Side-chain swaps in a nanobody against VapC3

The nanobody covers a mostly helical surface of ribonuclease VapC3 from Mycobacterium tuberculosis, where nonpolar side chains lie among charged ones.

Target sequence: MRASPTSPPEQVVVDASAMVDLLARTSDRCSAVRARLARTAMHAPAHFDAEVLSALGRMQRAGALTVAYVDAALEELRQVPVTRHGLSSLLAGAWSRRDTLRLTDALYVELAETAGLVLLTTDERLARAWPSAHAIG

Starting nanobody: QVQLVESGGALVQPGGSLRLSCAASGFIFGIFGERWYRQAPGKEREWVAGISVIFGYISYEDSVEGRFTISRDDARNTVYLQMNSLKPEDTAVYYCAARAVDTPDKLRDYWGQGTQVTVSS

In silico complex, binder last:
């Protein structure tokens, strides 16, 4: 008797926009983001956490989220398995994309390209600037 | 204040199925995790299943895995427990619990009043 091997989860690069939409749950695409990220192994460049923190902070200051909500969302982010990649190895490739991408976005694109992974985003500007990104929703 | 209301408990024969619902109502800034517990007569309340609301991660107590399925309707703030292949030892009051932010400054645990599930011939 032989069981079939289980497929490994899809590996993806996720950007801060997709994670913020999921954590903040203020976008109508939250369910689509959750469904797309289900059963994935997530990757992000290390500045990812700073970008998520900054976005949640702006939303709290604007009154869209409460302090307690952001506290809880940050704890959820701490527990989710995301592989963080150091930035030093991504800098040259990100810099080479300076004419078409914001440099902080280019770090995600460089990680995705060098790892051969899909980049998942809800940022329409990024999706327009780099068409191989998979815009969710 | 957040209120949780369970429904769907009933008397059912062994091998039968039930679907429990837990609806969250009241002024809610956000729900972060939902769990089902059960308490049989004379026993301590035990955890049955849980779901992470943000990421949708799901976990089950060993004795119900494969038979019970937890799911969630985000639009209605309602969590479900589909119970299949019910056994007499599943007889209990089933409670839902949620971690929720209902004030700007506090994340709290809330409990429903429970719904009775009875499995007997």
């Amino acid at each position: 008797m032989r069981a079939s091997p289980t497929s490994p989860p899809e590996q993806v690069v996720v950007d801060a926009s997709a994670m913020v939409d999921l954590l903040a749950r203020t976008s109508d695409r939250c369910s689509a983001v959750r469904a797309r990220l289900a059963r994935t192994a997530m990757h992000a460049p290390a500045h990812f956490d700073a970008e998520v923190l900054s976005a949640l902070g702006r939303m709290q200051r604007a009154g869209a989220l409460t302090v307690a909500y952001v506290d809880a969302a940050l704890e959820e982010l701490r527990q989710v398995p995301v592989t963080r990649h150091g930035l030093s190895s991504l800098l040259a490739g990100a810099w080479s994309r300076r004419d078409t991408l914001r440099l902080t976005d280019a770090l995600y694109v460089e990680l995705a390209e060098t790892a051969g992974l899909v980049l998942l985003t809800t940022d329409e500007r990024l999706a327009r600037a780099w068409p191989s990104a998979h815009a969710i929703g | 204040q957040v209120q949780l209301v369970e429904s769907g408990g009933a008397l059912v024969q062994p091998g039968g199925s039930l679907r429990l619902s837990c609806a969250a109502s009241g002024f809610i800034f956000g729900i972060f995790g939902e769990r089902w517990y059960r308490q049989a007569p004379g026993k301590e309340r035990e955890w049955v299943a849980g779901i992470s609301v943000i990421f949708g991660y799901i976990s089950y107590e060993d004795s119900v895995e494969g038979r019970f399925t937890i799911s969630r309707d985000d639009a209605r703030n309602t969590v479900y427990l589909q119970m299949n292949s019910l056994k007499p030892e599943d007889t209990a009051v089933y409670y839902c619990a949620a971690r929720a932010v209902d004030t700007p400054d506090k994340l709290r645990d809330y409990w429903g009043q429970g719904t009775q599930v009875t499995v007997s011939s």

All structures and outcomes here are computed, with each swap's effect inferred from a modelled interface and never measured. Residues are numbered sequentially along each chain, without an antibody numbering scheme.

At the start, binder Ile54 and Phe55 in CDR2 rest against target Leu22 and Leu23, while binder Phe32 in CDR1 lies on target Tyr69, Ala72 and Glu76. Each candidate is made from the working design, the best so far, and compared with it.

What do F29D, G56L, T103E and P104D together mean for binding?

Prediction: Essentially unaltered binding, so the start remains the working design. The binder shifts, and position 29 trades packing on target Thr66 for a backbone hydrogen bond to target Arg25. Binder Leu56 reaches target Arg34, but Glu103 finds no stable partner, and Asp104 loses the proline's contacts with target Thr66 and Ala68. Gains and losses may cancel.

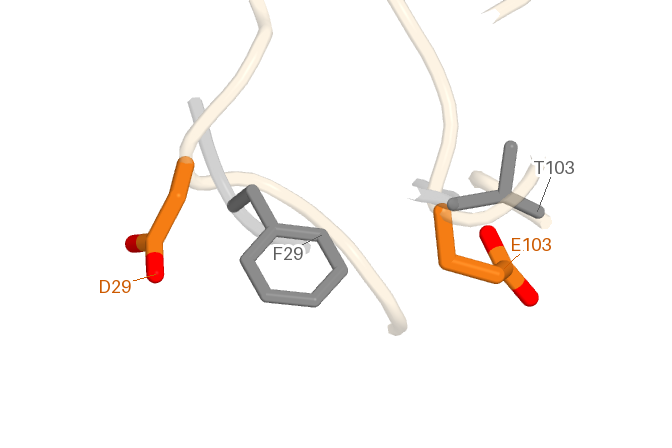
F29D and T103E are shown with the old binder laid onto the new pose, old side chains gray and new ones orange, and no target residue (blue in close-ups) near enough to draw. In every panel, a dashed line is a polar contact in that particular model; the text counts only contacts that most of the models share.

Are G30N, G56L and Y57R likely to make the binder stickier?

Prediction: No, likely unchanged, and none is kept. Binder Asn30 meets target Tyr69, Leu56 meets target Arg34, and Arg57 hydrogen-bonds to the backbone of target Gln79. Losses elsewhere, including binder Ile54's contact with target Leu22, may offset these additions.

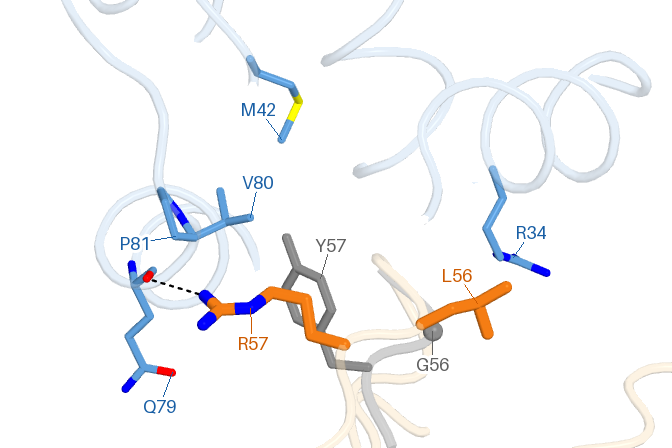
Y57R and G56L appear with target Arg34, Met42, Gln79, Val80 and Pro81.

Does F32L improve, impair or maintain binding?

Prediction: It likely impairs binding severely and is dropped. The binder's Phe32 ring spans target Tyr69, Ala72 and Glu76, whereas with leucine the binder cannot be placed reliably. Leucine is also hydrophobic, so this helix seems to need the ring's broad, flat face.

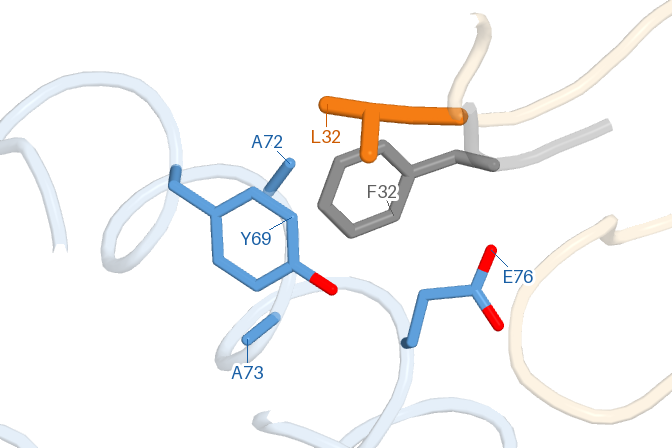
F32L appears with target Tyr69, Ala72, Ala73 and Glu76.

How does F29N compare with the working design?

Prediction: It probably matches it and is not kept. Binder Asn29 leaves target Thr66 and bonds through its backbone to target Arg25. Binder Phe32 loses target Glu76 and binder Ile54 loses target Arg25, which may even out the exchange.

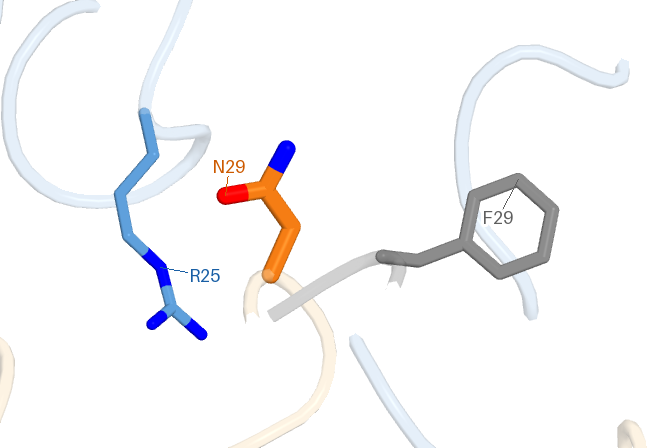
F29N appears with target Arg25, the old binder laid onto the new pose.

Is the candidate with F29N, G30N, Y57R and R99K a stronger binder?

Prediction: Yes, slightly stronger, and it becomes the working design. Binder Arg57 retains the tyrosine's contact with target Val80, adds target Ala38, and hydrogen-bonds to the target backbone at Leu37 and Thr40. Arginine's long reach and hydrogen-bond donors suit exposed carbonyls. Binder Lys99 gains a salt bridge with target Glu76, and Asn29 again bonds to target Arg25, while Asn30 only grazes the surface. No single swap can take the credit.

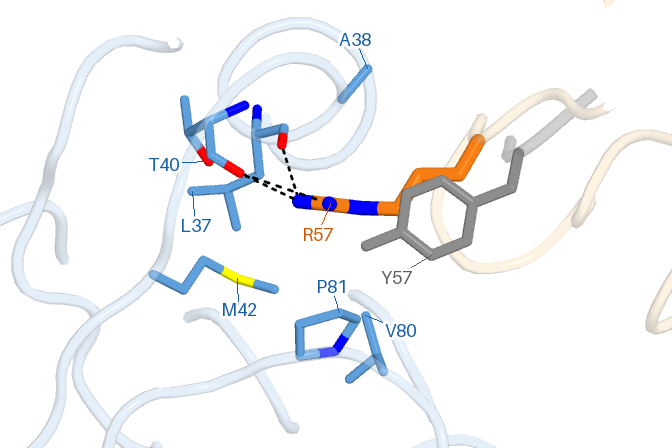
Y57R appears with target Leu37, Ala38, Thr40, Met42, Val80 and Pro81.

Does binding rise after R108V?

Prediction: No, it falls sharply, and the swap is dropped. Binder Arg108 in CDR3 has no lasting target contact, yet valine leaves the binding arrangement uncertain. The contacts do not explain this, though an effect on loop shape is possible.

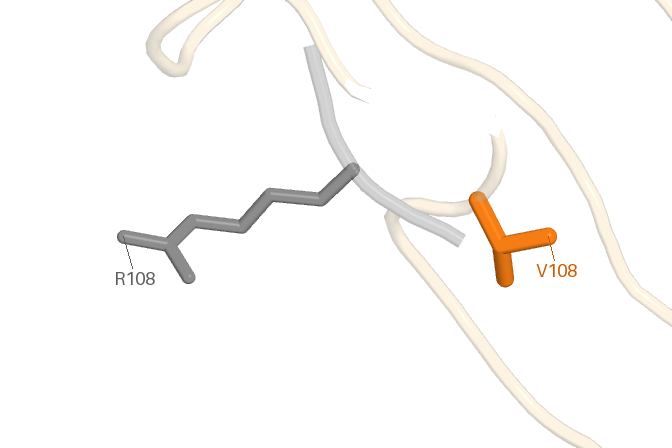
R108V is shown with no target residue near enough to draw.

What does G56L alone mean for binding?

Prediction: Essentially unaltered binding, so glycine stays. Binder Leu56 leans on target Arg34, which the glycine only brushes, and binder Ser52 gains a hydrogen bond to target Glu76. However, binder Arg57 loses its bond to the backbone of target Leu37, perhaps cancelling the benefit.

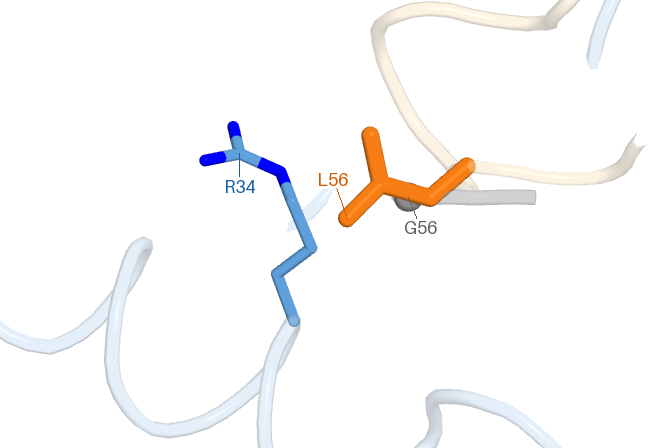
G56L appears with target Arg34.

Are I28T, G33T and G56L likely to make the binder stickier?

Prediction: Yes, likely stickier, and all three enter the working design. Binder Leu56 again lies against target Arg34, Ser52 bonds to target Glu76, and Phe55 regains target Leu23. This time binder Arg57 keeps its bond to target Leu37, although Lys99 loses its salt bridge. Binder Thr28 has no stable contact, and Thr33 only skims target Glu76. Since G56L alone changes little, one or both threonines probably contribute, perhaps by shaping CDR1.

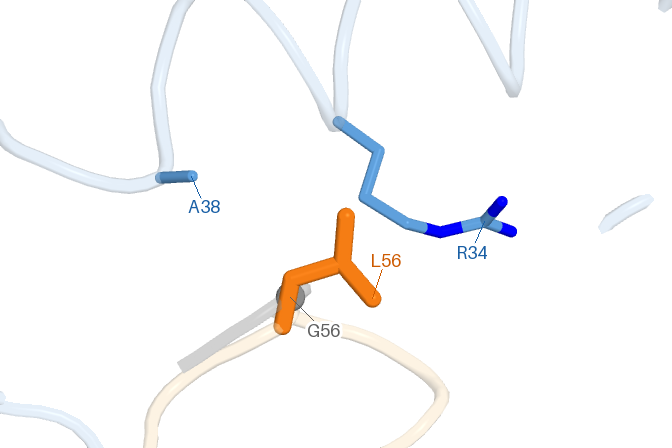
G56L appears with target Arg34 and Ala38.

Does P104S improve, impair or maintain binding?

Prediction: It likely improves binding and is carried forward. By now binder Pro104 has no persistent target contact, and neither does serine, so direct contacts offer no explanation. Removing proline's backbone constraint may help CDR3 settle.

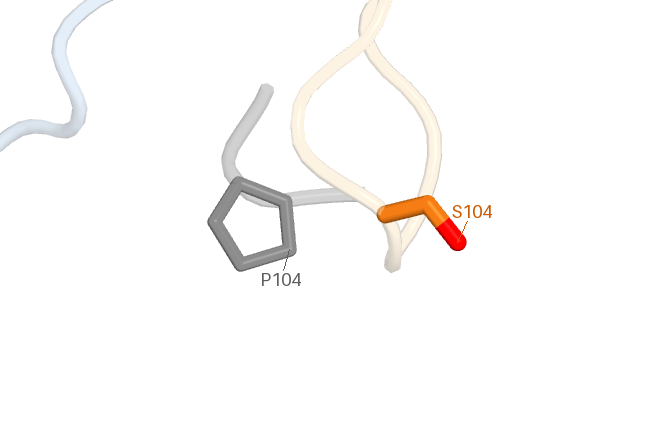
P104S is shown with the old binder laid onto the new pose and no target residue near enough to draw.

How does the candidate with N29E, I54W, F55Y and D105S compare with the working design?

Prediction: It probably underperforms by a wide margin and is dropped. The binder shifts, with bulky Trp54 spreading onto target Tyr69, Ala72 and Ala73. Binder Tyr55 touches target Arg34, abandoning the phenylalanine's nonpolar site at target Met19, Leu22, Leu23 and Val80. Binder Glu29 loses the hydrogen bonds to target Arg25, and Ser105 those to target Thr66 and Ala68. Disturbed packing and lost polar anchors could both be responsible.

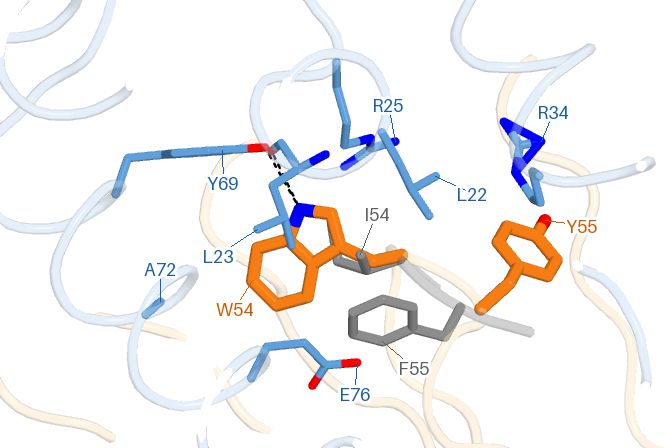
I54W and F55Y appear with target Leu22, Leu23, Arg25, Arg34, Tyr69, Ala72 and Glu76.

Is the candidate with I58T, D102N and T103P a stronger binder?

Prediction: No, it binds about as well and is not kept. None of these binder positions holds a target contact before or after. Binder Asn29 loses its backbone bond to target Arg25, and Phe32 its contact with target Glu76, at little apparent cost.

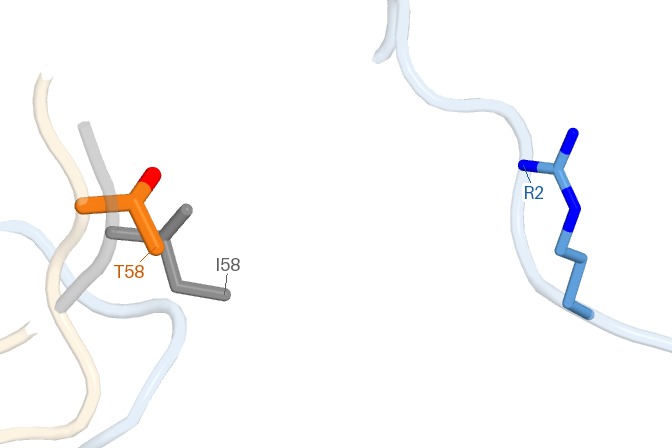
I58T appears with target Arg2.

Does binding rise after D102N, T103P and R108V?

Prediction: No, it stays flat, and the working design stands. Neither the old nor the new residues engage the target steadily, and a new salt bridge from binder Glu65 to target Arg2 brings no evident gain. R108V, damaging earlier, is tolerated here, possibly because of the accompanying swaps or those adopted since.

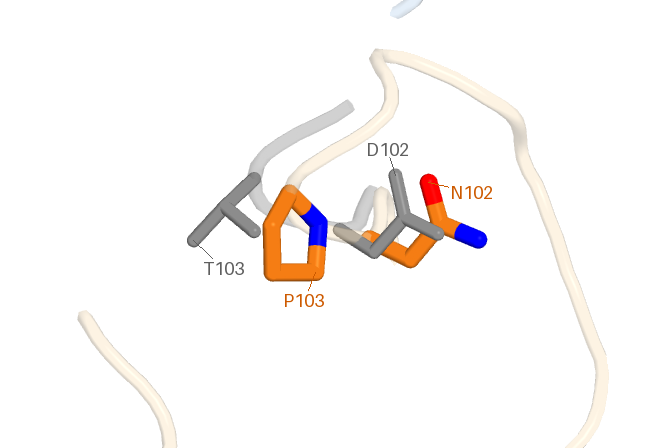
D102N and T103P are shown with no target residue near enough to draw.

What do R57I, V101L, D105W and L107Y together mean for binding?

Prediction: Greatly reduced binding, so all are dropped. Binder Leu101 adds contacts with target Tyr69 and Ala72, and Tyr107 hydrogen-bonds to target Ala72 and Glu76. But the side chain of binder Ile57 cannot replace arginine's bonds to target Leu37 and Thr40, and Trp105 forfeits aspartate's bonds to target Thr66 and Ala68. The added packing apparently fails to repay these polar losses, though no swap is tested alone.

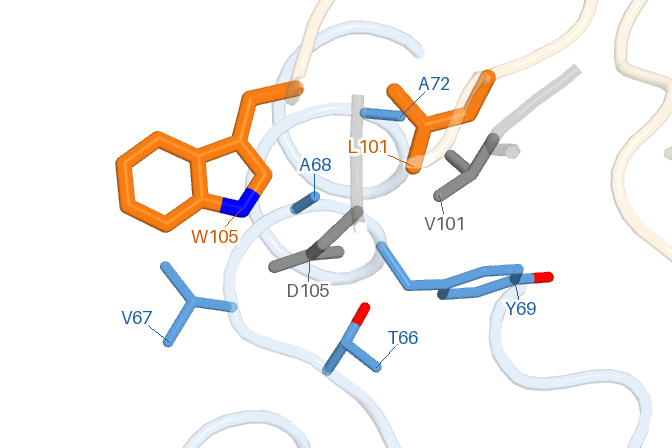
V101L and D105W appear with target Thr66, Val67, Ala68, Tyr69 and Ala72.

Are N29L, F32W, I54E and I58W likely to make the binder stickier?

Prediction: No, likely far less sticky, and none is kept. No dependable complex emerges, so only the old contacts offer clues. Binder Glu54 would put a charge against target Leu22 and Leu23, Trp32 might crowd target Ala72 and Ala73, and Leu29 lacks the amide that bonds to target Arg25. Binder Ile58 has no regular contact to lose.

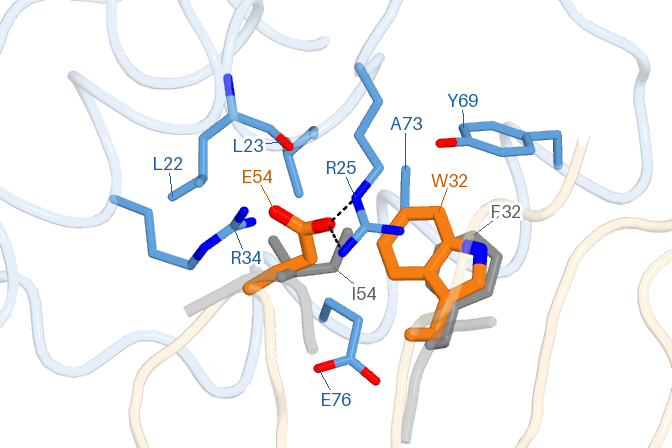
F32W and I54E appear with target Leu22, Leu23, Arg25, Arg34, Tyr69, Ala73 and Glu76.

Do I58T, T103P and R108V improve, impair or maintain binding?

Prediction: They likely maintain it, and the working design stays. These binder positions lack stable target contacts on either side of the change. Val108 is again tolerated alongside Pro103, which does not establish that the proline is the reason.

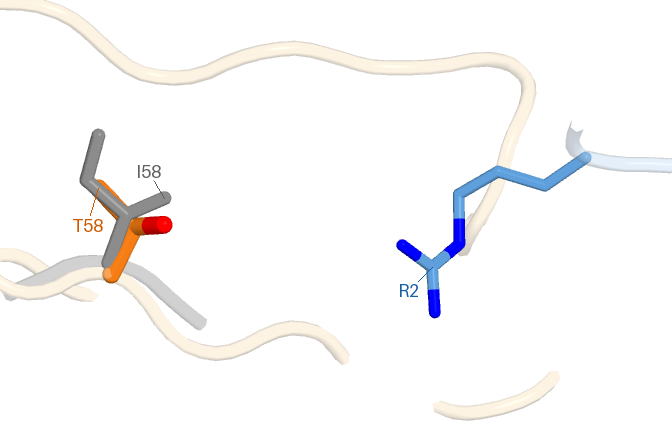
I58T appears with target Arg2.

The best design overall carries I28T, F29N, G30N, G33T, G56L, Y57R, R99K and P104S. It is predicted to bind far better than the start, with a confidently modelled interface.

Final nanobody: QVQLVESGGALVQPGGSLRLSCAASGFTNNIFTERWYRQAPGKEREWVAGISVIFLRISYEDSVEGRFTISRDDARNTVYLQMNSLKPEDTAVYYCAAKAVDTSDKLRDYWGQGTQVTVSS

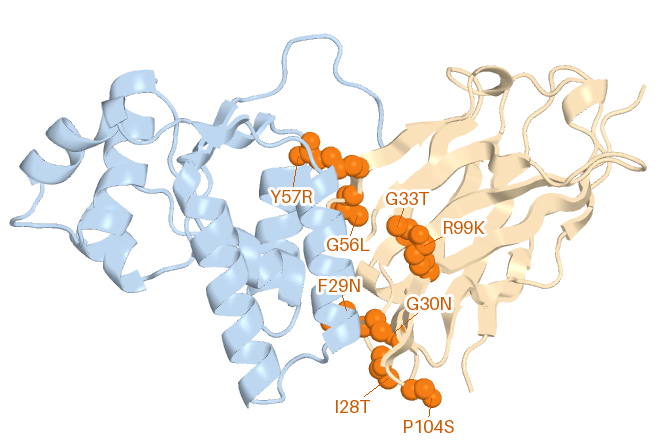
The whole final complex shows the target in pale blue and the binder in pale orange, with side chains that differ from the start as orange spheres.

Against this target, the predictions favor a hydrophobic CDR2 tip, with binder Ile54 and Phe55 on the patch around target Leu22 and Leu23 and binder Leu56 against target Arg34 and Ala38. They also favor phenylalanine at binder position 32, along the target helix from Tyr69 to Glu76.

Around that core, the favored design uses polar side chains: binder Asn29 for target Arg25, Ser52 for target Glu76, Arg57 for the target backbone at Leu37 and Thr40, Asp74 for target Arg34, and Asp105 for target Thr66 and Ala68. Support for these comes from modelled contacts and combined swaps, whereas the preference for serine over proline at binder position 104 is isolated.

The predictions argue against leucine at binder position 32, and against combinations that put charge or extra bulk at 54 or replace the hydrogen-bonding residues at 57 and 105 with hydrophobic ones. They also suggest caution at binder position 108, where a swap away from any contact can be costly in one sequence and harmless in another.